# Side-chain swaps in a nanobody against a DUF504 domain-containing protein

The target is a DUF504 domain-containing protein from a Candidatus Woesearchaeota archaeon, possibly one domain of it: METIVELMNKIKWKEEDKSKFKIAYLDRFKDELQEIKFLDIKEINKFSMIIAMDFGDVEIPLHRIRKVYRDNVCIWKRD

The starting nanobody (VHH) is: QVQLQESGGGLVQAGGSLRLSCAASGNTDTINWMGWYRQAPGKEREFVAAISTGGSTIYADSVKGRFTISRDNAKNTVYLQMNSLKPEDTAVYYCASGFQNYWGQGTQVTVSS

Modelled complex:
Amino acid sequence: METIVELMNKIKWKEEDKSKFKIAYLDRFKDELQEIKFLDIKEINKFSMIIAMDFGDVEIPLHRIRKVYRDNVCIWKRD
Amino acid sequence: QVQLQESGGGLVQAGGSLRLSCAASGNTDTINWMGWYRQAPGKEREFVAAISTGGSTIYADSVKGRFTISRDNAKNTVYLQMNSLKPEDTAVYYCASGFQNYWGQGTQVTVSS
């Protein structure tokens, strides 16, 4: 299975329309998945991503990402 | 800050080969993926190829099998070997980092028929 880092870079480098992609990550405090648009990602480091939210930028560890969607169809998941 | 410097562009006949280089300098330890885009006159910039520090590669379908991207981590340099060149490969080739949005100034590749 492709790693999350490999997949996110494929989307970044190769996809013409990134608005089709969403990421679901585990919110540690709510113990539930939260969805974000790929285009809200400002930066991807080796171990984390910086995402823009209404209340400001938030750093999320990449290991919390559980699903990736293209046009609302899950194309990648782990547990 | 990171600076990216391309080299190796030039004029070549169709069927020929060129090797582009992109040297990264500055605070390069934050850079994982580096790669190439190209832009022909009057066209949108398009992806060509990218490589990670670990050696994973991504290619555009239009260059797969003809172009090879490689990397020398000790020199922080990425190479694009371009074989079987066609007039359609004529463009300015730009080196870029992944999500850190660093860009080189571009190097012209011209393929004559």
């Amino acid at each position: 299975m492709e790693t999350i880092v490999e997949l996110m870079n494929k989307i970044k480098w190769k996809e013409e329309d990134k608005s089709k992609f969403k990421i679901a990550y585990l919110d540690r405090f709510k113990d539930e998945l939260q969805e974000i648009k790929f285009l809200d990602i400002k930066e991807i480091n080796k171990f984390s991503m910086i995402i823009a939210m209404d209340f400001g930028d938030v750093e999320i560890p990449l290991h919390r990402i559980r699903k990736v969607y293209r046009d609302n169809v899950c194309i990648w998941k782990r547990d | 800050q990171v600076q990216l410097q391309e080299s190796g562009g030039g004029l070549v006949q169709a069927g020929g080969s060129l090797r582009l280089s992109c040297a990264a300098s500055g605070n390069t330890d934050t850079i994982n993926w580096m790669g190439w885009y190209r832009q022909a006159p009057g066209k949108e910039r398009e992806f060509v190829a990218a490589i990670s520090t670990g050696g994973s590669t991504i290619y555009a379908d239009s260059v797969k099998g003809r172009f090879t991207i490689s990397r020398d981590n000790a020199k922080n340099t990425v190479y694009l070997q371009m074989n079987s060149l066609k007039p359609e490969d004529t463009a300015v080739y730009y080196c870029a980092s992944g999500f850190q949005n660093y860009w080189g100034q571009g190097t012209q590749v011209t393929v004559s028929s």

The site combines a helical stretch of the target, from Glu6 to Lys14, with nearby Phe38 and a strand carrying Glu43 and Ile44. The nanobody initially surrounds target Trp13 with Trp33, Tyr37, Phe47, Ala50 and Ala96, while its CDR3 reaches toward the strand. Numbering is sequential along each chain rather than by an antibody scheme.

All structures and binding effects here are computed, and none has been measured. Each mutant is compared with the parent, meaning the best design so far, and swaps are always in the nanobody.

## Thr30Ile, Gly98Ser and Gln100Leu

Thr30 in CDR1 has no consistent target contact. In CDR3, Gly98 grazes target Lys12 and Trp13, and Gln100 grazes target Ile44.

The mutant is predicted to bind better and becomes the parent. Leu100 rests against Lys12 and Trp13, and nanobody Asn101 gains a hydrogen bond to the target's Lys42 backbone. Ile30 and Ser98 make no lasting contact. Leucine plausibly suits the indole and the lysine's hydrocarbon stem, but the swaps are not tested separately.

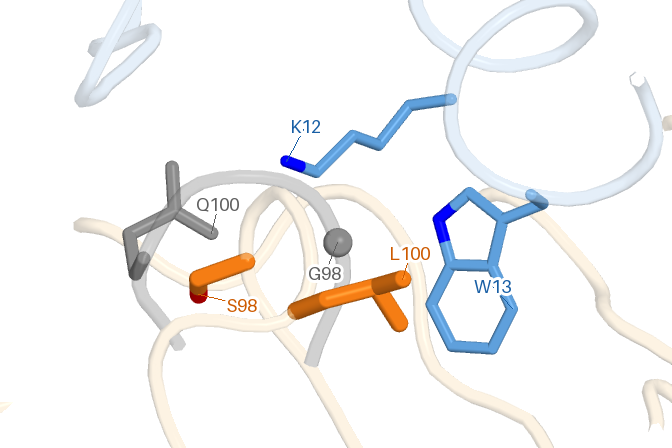
Gln100Leu and Gly98Ser near target Lys12 and Trp13, with the old binder overlaid on the new pose; old side chains are gray, new ones orange and target residues blue. Dashes in these pictures mark polar contacts in a single prediction; the description keeps to bonds found in a majority of the models.

## Leu100Met

Leu100 now lies against target Lys12 and Trp13. Replacing it with methionine is predicted to weaken binding sharply, and the complex can no longer be modelled reliably. Both residues are hydrophobic, so leucine's compact, branched shape may be what matters.

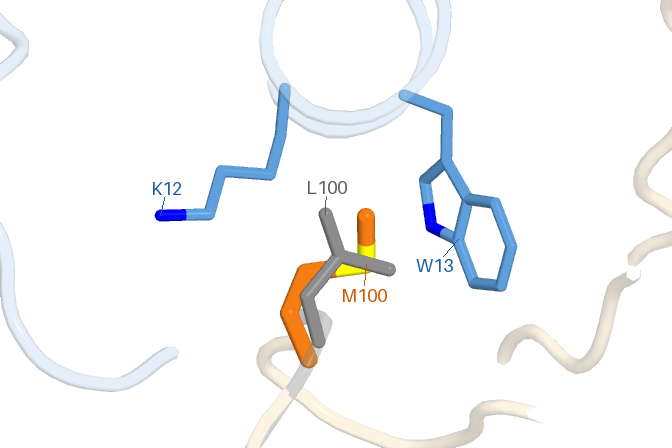
Leu100Met overlaid on the parent's pose, beside target Lys12 and Trp13.

## Trp33Tyr

Trp33 in CDR1 leans on target Asn9 and Trp13. Tyrosine here is expected to enhance affinity, and the swap is kept. It touches the same residues, so the contacts do not explain the gain. Perhaps a smaller aromatic ring fits more easily against the helix.

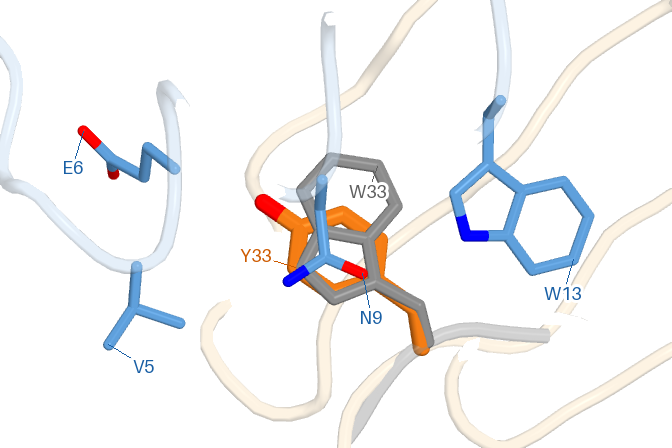
Trp33Tyr with target Val5, Glu6, Asn9 and Trp13.

## Tyr33Lys, Ser97Gly and Phe99Pro

Tyr33 meets target Asn9 and Trp13, and Ser97 in CDR3 only brushes Trp13. Phe99 spreads across target Lys12, Phe38, Ile41, Glu43 and Ile44.

This combination is computed to be highly unfavorable, with no dependable binding geometry. It removes aromatic surface and changes CDR3's backbone flexibility, and either could be responsible.

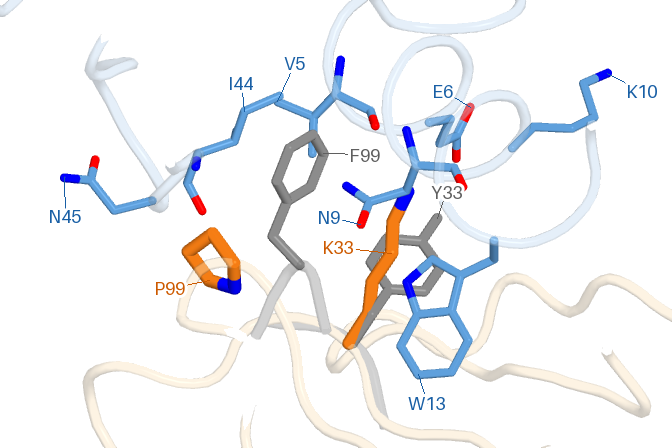
Phe99Pro and Tyr33Lys overlaid on the parent's pose, near target Asn9, Trp13 and Ile44.

## Ile58Pro, Phe99Tyr and Leu100Tyr

Ile58 in CDR2 sits against target Lys10 and Lys14. Phe99 covers the patch around target Phe38 and Ile44, and Leu100 contacts Lys12 and Trp13.

The mutant is predicted to bind far more weakly, and its placement is uncertain. Proline may distort the CDR2 strand, or the tyrosines may crowd the CDR3 interface.

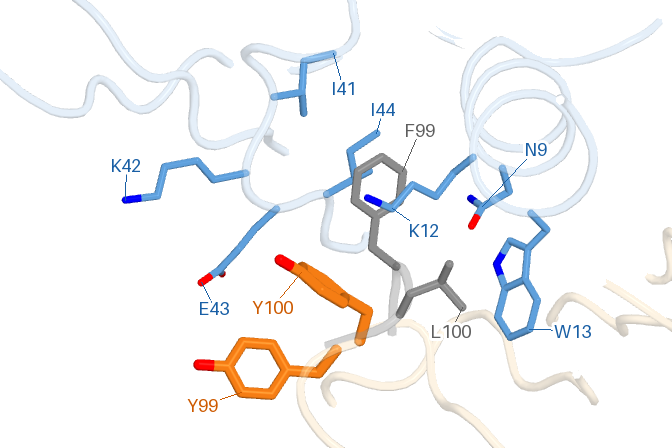
Phe99Tyr and Leu100Tyr overlaid on the parent's pose, among target Lys12, Trp13, Glu43 and Ile44.

## Phe99Lys

Phe99 is still in contact with target Lys12, Phe38, Ile41, Glu43 and Ile44. Lysine in its place is predicted to strengthen binding greatly, making this the new parent.

Lys99 lies against Glu43 alone, a charge-compatible neighbor, though no salt bridge is seen. CDR1 now joins in at a target loop: Ile30 touches Asn45 and forms a backbone hydrogen bond with Lys46, which nanobody Asn32 also contacts. The hydrogen bonds from nanobody Tyr37 to the Trp13 backbone and from Ser56 to Glu6 disappear.

Leu100 leaves Trp13, and in this parent it and Ser98 run along the target strand. The likely explanation is that removing the bulky ring lets the nanobody settle into a better register.

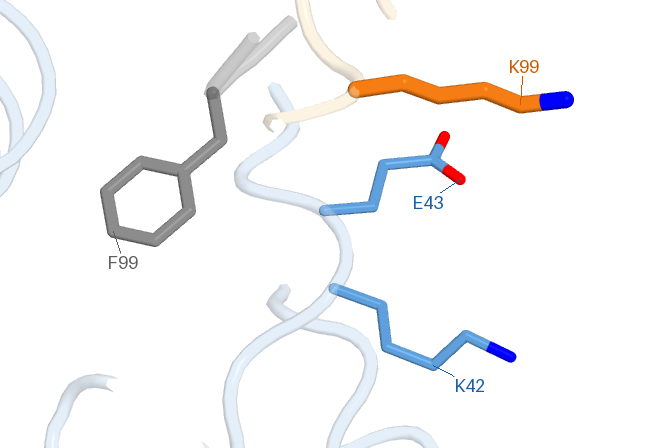
Phe99Lys beside target Lys42 and Glu43, with the old binder overlaid on the new pose.

## Ser97Pro

Ser97 now hydrogen-bonds to target Lys12 through its backbone. Proline is expected to reduce affinity severely, and no trustworthy complex emerges. It lacks an amide hydrogen and restricts backbone angles, which probably disrupts this part of CDR3.

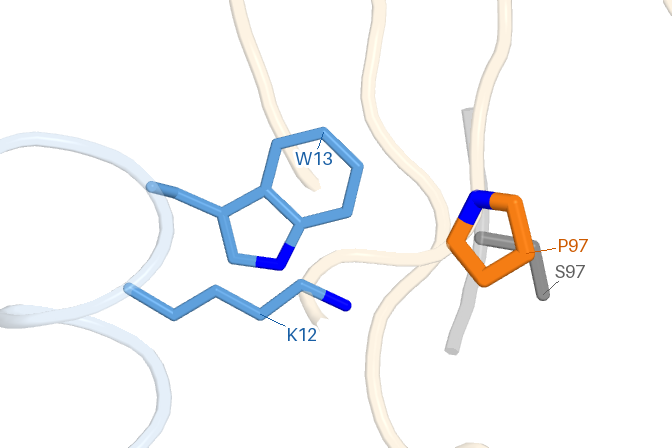
Ser97Pro overlaid on the parent's pose, near target Lys12 and Trp13.

## Ser97Tyr

The same serine, with its backbone bond to target Lys12, is replaced by tyrosine. Predicted binding is essentially unchanged, so the parent keeps Ser97. The bond survives, while nanobody Ser98 trades packing against target Glu43 for Asn45. Together with the proline result, this suggests the backbone matters more here than the side chain.

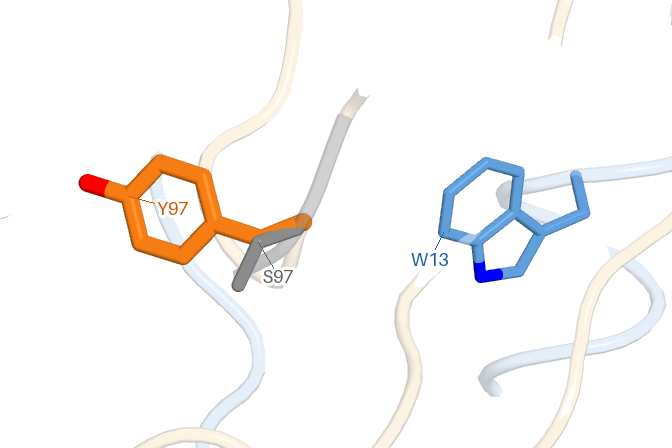
Ser97Tyr next to target Trp13.

## Met34Pro

Met34 in CDR1 makes only glancing contact with target Trp13. The swap is computed to be strongly unfavorable and leaves the binding mode unresolved. This position normally points into the nanobody core, so proline may disturb the strand that presents Tyr33.

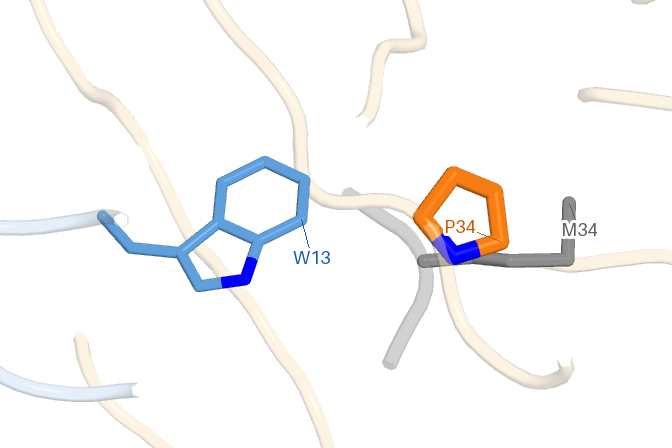
Met34Pro overlaid on the parent's pose, near target Trp13.

## Ile31Asp, Thr53Glu and Ser56Glu

Ile31 in CDR1 and Thr53 in CDR2 skim target Lys46, and Ser56 in CDR2 skims target Glu6.

With all of them acidic, the nanobody is predicted to bind much worse. Neither Asp31 nor Glu53 holds a target contact, and Glu56 stays marginally near Glu6. Nanobody Tyr37 regains its bond to the Trp13 backbone, but Ile30 and Asn32 lose their hold on target Asn45 and Lys46. That loss probably matters, and repulsion from Glu6 may add to it.

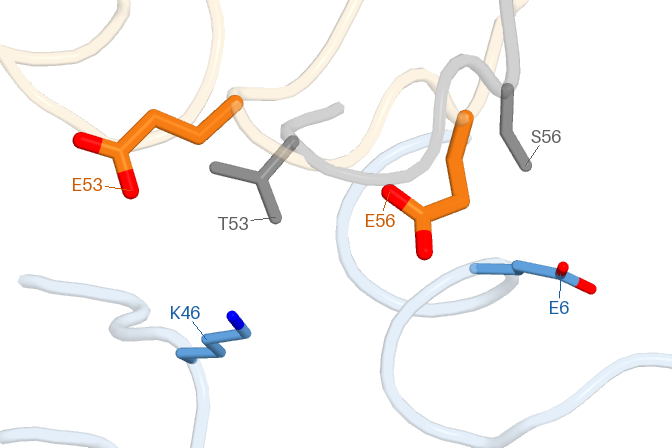
Ser56Glu and Thr53Glu with target Glu6 and Lys46.

## Met34Val, Ile58Glu and Leu100Trp

Met34 is at the fringe of target Trp13, while Ile58 contacts Asn9, Lys10, Trp13 and Lys14. Leu100 nestles against target Lys12, Lys42, Glu43 and Ile44, with a backbone hydrogen bond to Lys42.

These swaps are expected to reduce affinity substantially, and the model finds no convincing arrangement. Tryptophan may be too large for leucine's place, and glutamate gives up hydrophobic contact despite the lysines nearby. No single swap can be blamed.

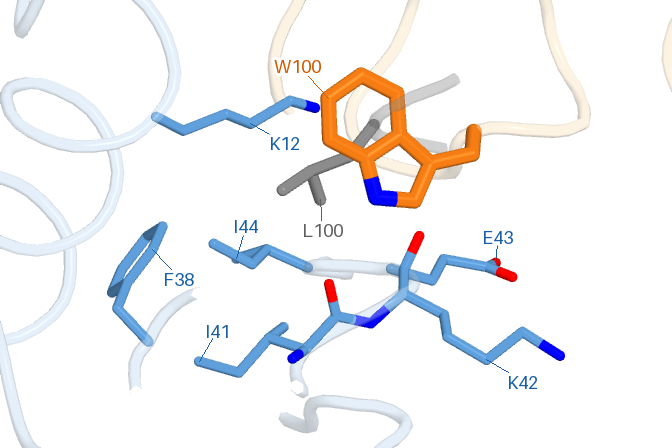
Leu100Trp overlaid on the parent's pose, among target Lys12, Phe38 and Ile41 through Ile44.

## Tyr33Arg

Tyr33 rests on target Asn9 and Trp13. The arginine mutant is predicted to bind far more weakly, without a well-defined complex. A flexible, charged side chain probably substitutes poorly for an aromatic ring on this lysine-rich helix.

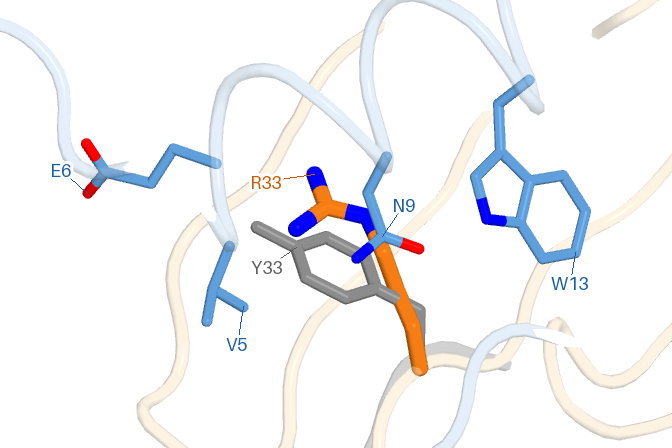
Tyr33Arg overlaid on the parent's pose, with target Val5, Glu6, Asn9 and Trp13.

## Leu100Pro

Leu100 contributes both side-chain packing along the target strand and its backbone bond to Lys42. Proline is predicted to weaken binding by a wide margin.

Pro100 keeps no stable contact. Ile30 lets go of target Asn45 and Lys46, and Ser97 loses its bond to Lys12, while the earlier bonds from Tyr37 to Trp13 and Ser56 to Glu6 return. The nanobody seems to slip back toward its old register once CDR3 cannot pair with the strand.

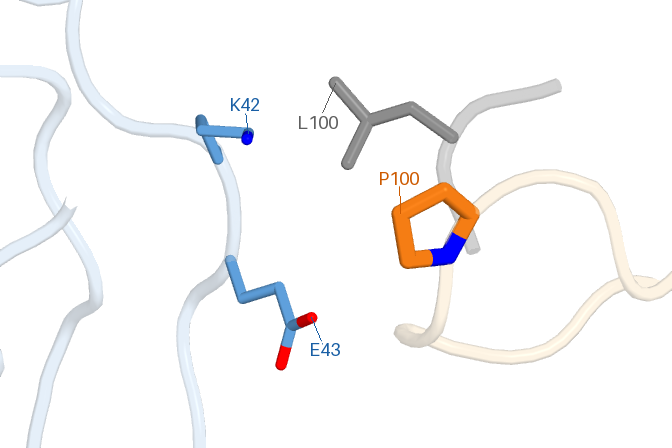
Leu100Pro near target Lys42 and Glu43, with the old binder overlaid on the new pose.

## Asn32Arg, Tyr33Leu and Ser98Asp

Asn32 touches target Lys46, and Tyr33 touches Asn9 and Trp13. Ser98 sits against target Glu43, hydrogen-bonds to Asn45, and uses its backbone to bond with Lys12 and Ile44.

The set is computed to be very unfavorable, and the docking becomes unreliable. Arg32 could repel Lys46, Asp98 could repel Glu43, and Leu33 loses the aromatic ring, but their effects cannot be separated.

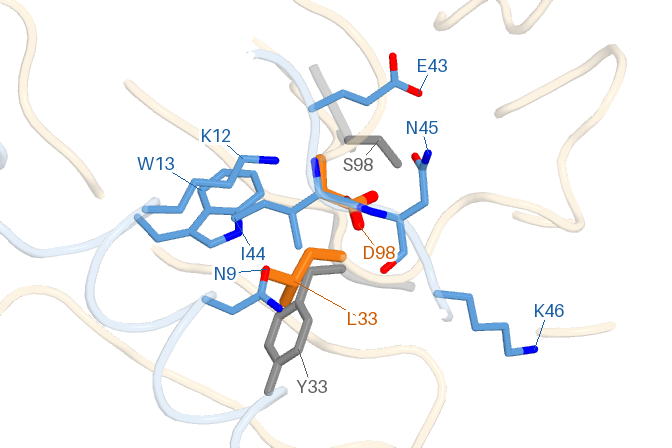
Ser98Asp and Tyr33Leu overlaid on the parent's pose, near target Asn9, Trp13, Glu43 and Asn45.

## Ser56Leu

Ser56 has just a light contact with target Glu6. With leucine there, the nanobody is predicted to bind much worse and cannot be placed with confidence. So small a contact does not explain this, although a larger hydrophobic group may suit the polar edge poorly.

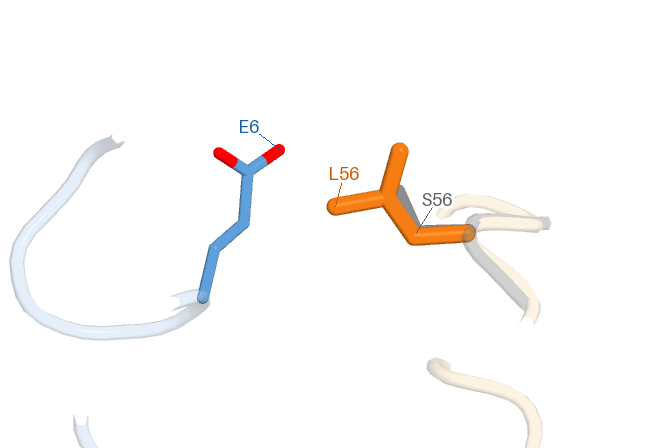
Ser56Leu overlaid on the parent's pose, near target Glu6.

## Ser98Pro

Ser98 links target Lys12, Glu43, Ile44 and Asn45, largely through hydrogen bonds. Proline is expected to reduce affinity drastically, with no credible complex modelled. It removes both the hydroxyl and the amide hydrogen, which likely breaks that network.

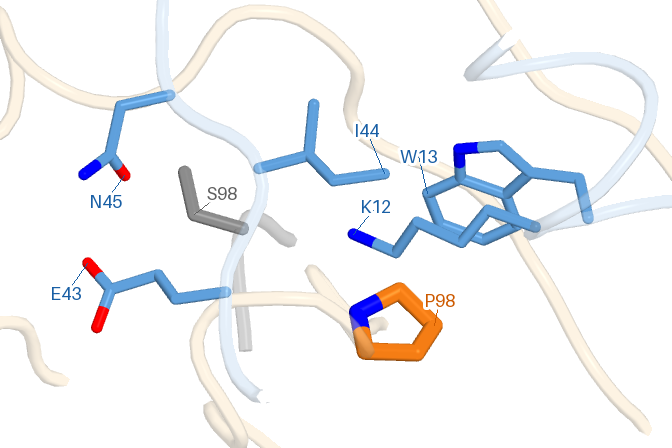
Ser98Pro overlaid on the parent's pose, with target Lys12, Trp13, Glu43, Ile44 and Asn45.

## Ser56Phe, Ile58Phe and Tyr59Trp

In CDR2, Ser56 grazes target Glu6, Ile58 lies along the helix from Asn9 to Lys14, and Tyr59 bonds to Lys14 through its backbone.

Enlarging them together is predicted to weaken binding markedly and leaves the nanobody's position in doubt. The added bulk may keep CDR2 from seating against the helix.

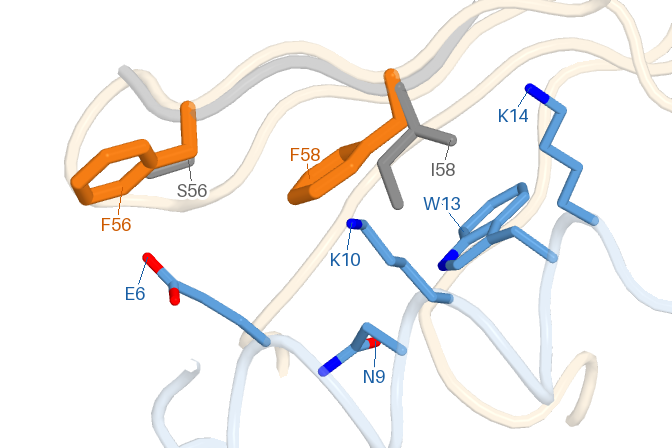
Ile58Phe and Ser56Phe overlaid on the parent's pose, along target Glu6, Asn9, Lys10, Trp13 and Lys14.

## Ser56Thr, Tyr59Asp and Asn101Gly

Ser56 lightly touches target Glu6, and Tyr59 has its backbone bond to target Lys14. Asn101 in CDR3 no longer has a regular contact.

This mutant is predicted to bind more tightly and takes over as parent. Thr56 and Asp59 preserve the old contacts, and Gly101 adds none. However, nanobody Lys64 is no longer close to the like-charged Lys14. Better electrostatics are a plausible cause, though Asp59 is not tested alone.

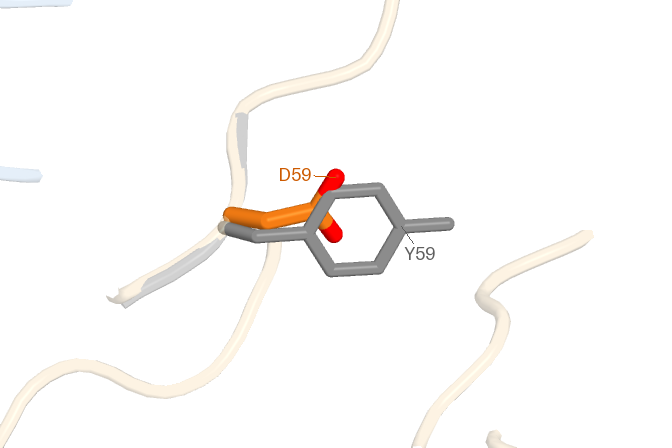
Tyr59Asp, with no target residue near enough to be drawn.

## Thr53Glu, Asp59Gly and Ala96Asp

Thr53 has no persistent contact in this parent. Asp59 bonds through its backbone to target Lys14, and Ala96 in CDR3 lies against target Trp13.

The swaps are computed to be unfavorable, so the parent stands. Glu53 forms a salt bridge with target Lys46, and Asp96 forms one with Lys12 while still touching Trp13. CDR3 also gains contacts with target Glu43, Lys12 and Phe38. But Gly59 merely grazes Lys14, nanobody Asp61 loses its salt bridge to that lysine, and Ile58 comes off Asn9 and Trp13. The new charge pairs apparently do not make up for a looser grip on the helix.

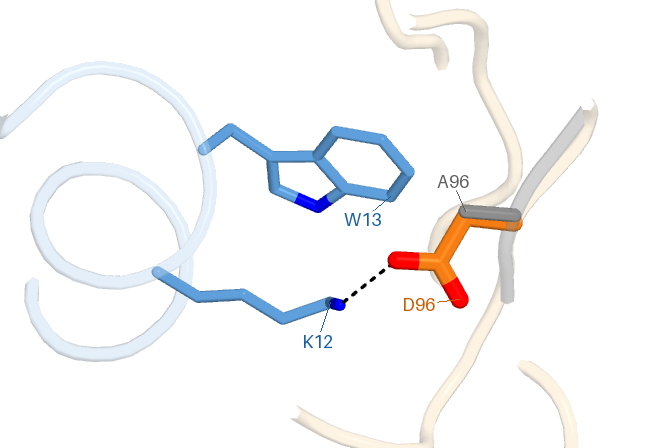
Ala96Asp beside target Lys12 and Trp13.

## The resulting design

The best design overall carries Thr30Ile, Trp33Tyr, Ser56Thr, Tyr59Asp, Gly98Ser, Phe99Lys, Gln100Leu and Asn101Gly. It is predicted to bind far better than the starting nanobody, with a confidently modelled interface.

Its sequence is: QVQLQESGGGLVQAGGSLRLSCAASGNTDIINYMGWYRQAPGKEREFVAAISTGGTTIDADSVKGRFTISRDNAKNTVYLQMNSLKPEDTAVYYCASSKLGYWGQGTQVTVSS

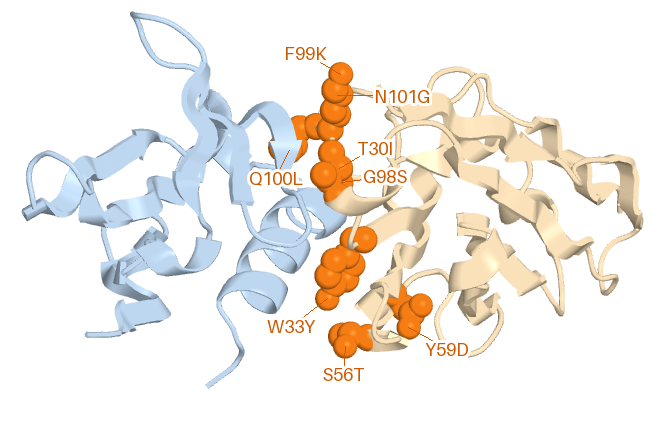
The whole final complex, with the target pale blue, the binder pale orange and side chains that differ from the start as orange spheres.

## What this target wants from a binder

The predictions favor enclosing target Trp13 with aromatic and aliphatic side chains: nanobody Tyr33, Tyr37, Phe47, Ala50, Ile58 and Ala96. At position 33, tyrosine is preferred to tryptophan, and both to arginine. Beside target Lys14, they favor keeping the backbone bond from position 59 and the salt bridge from Asp61.

Along the target's Lys42 to Lys46 stretch, they favor backbone hydrogen bonding from Leu100, Ser98 and Ile30, with Asn32 against Lys46. That goes with a small polar residue at 98, lysine rather than phenylalanine at 99, and leucine at 100, where even methionine is computed to be unfavorable. Position 97 tolerates serine or tyrosine.

The predictions disfavor proline at 34, 97, 98 and 100, and anything much bigger than threonine at 56. They also warn against adding salt bridges at the expense of existing packing and backbone bonds.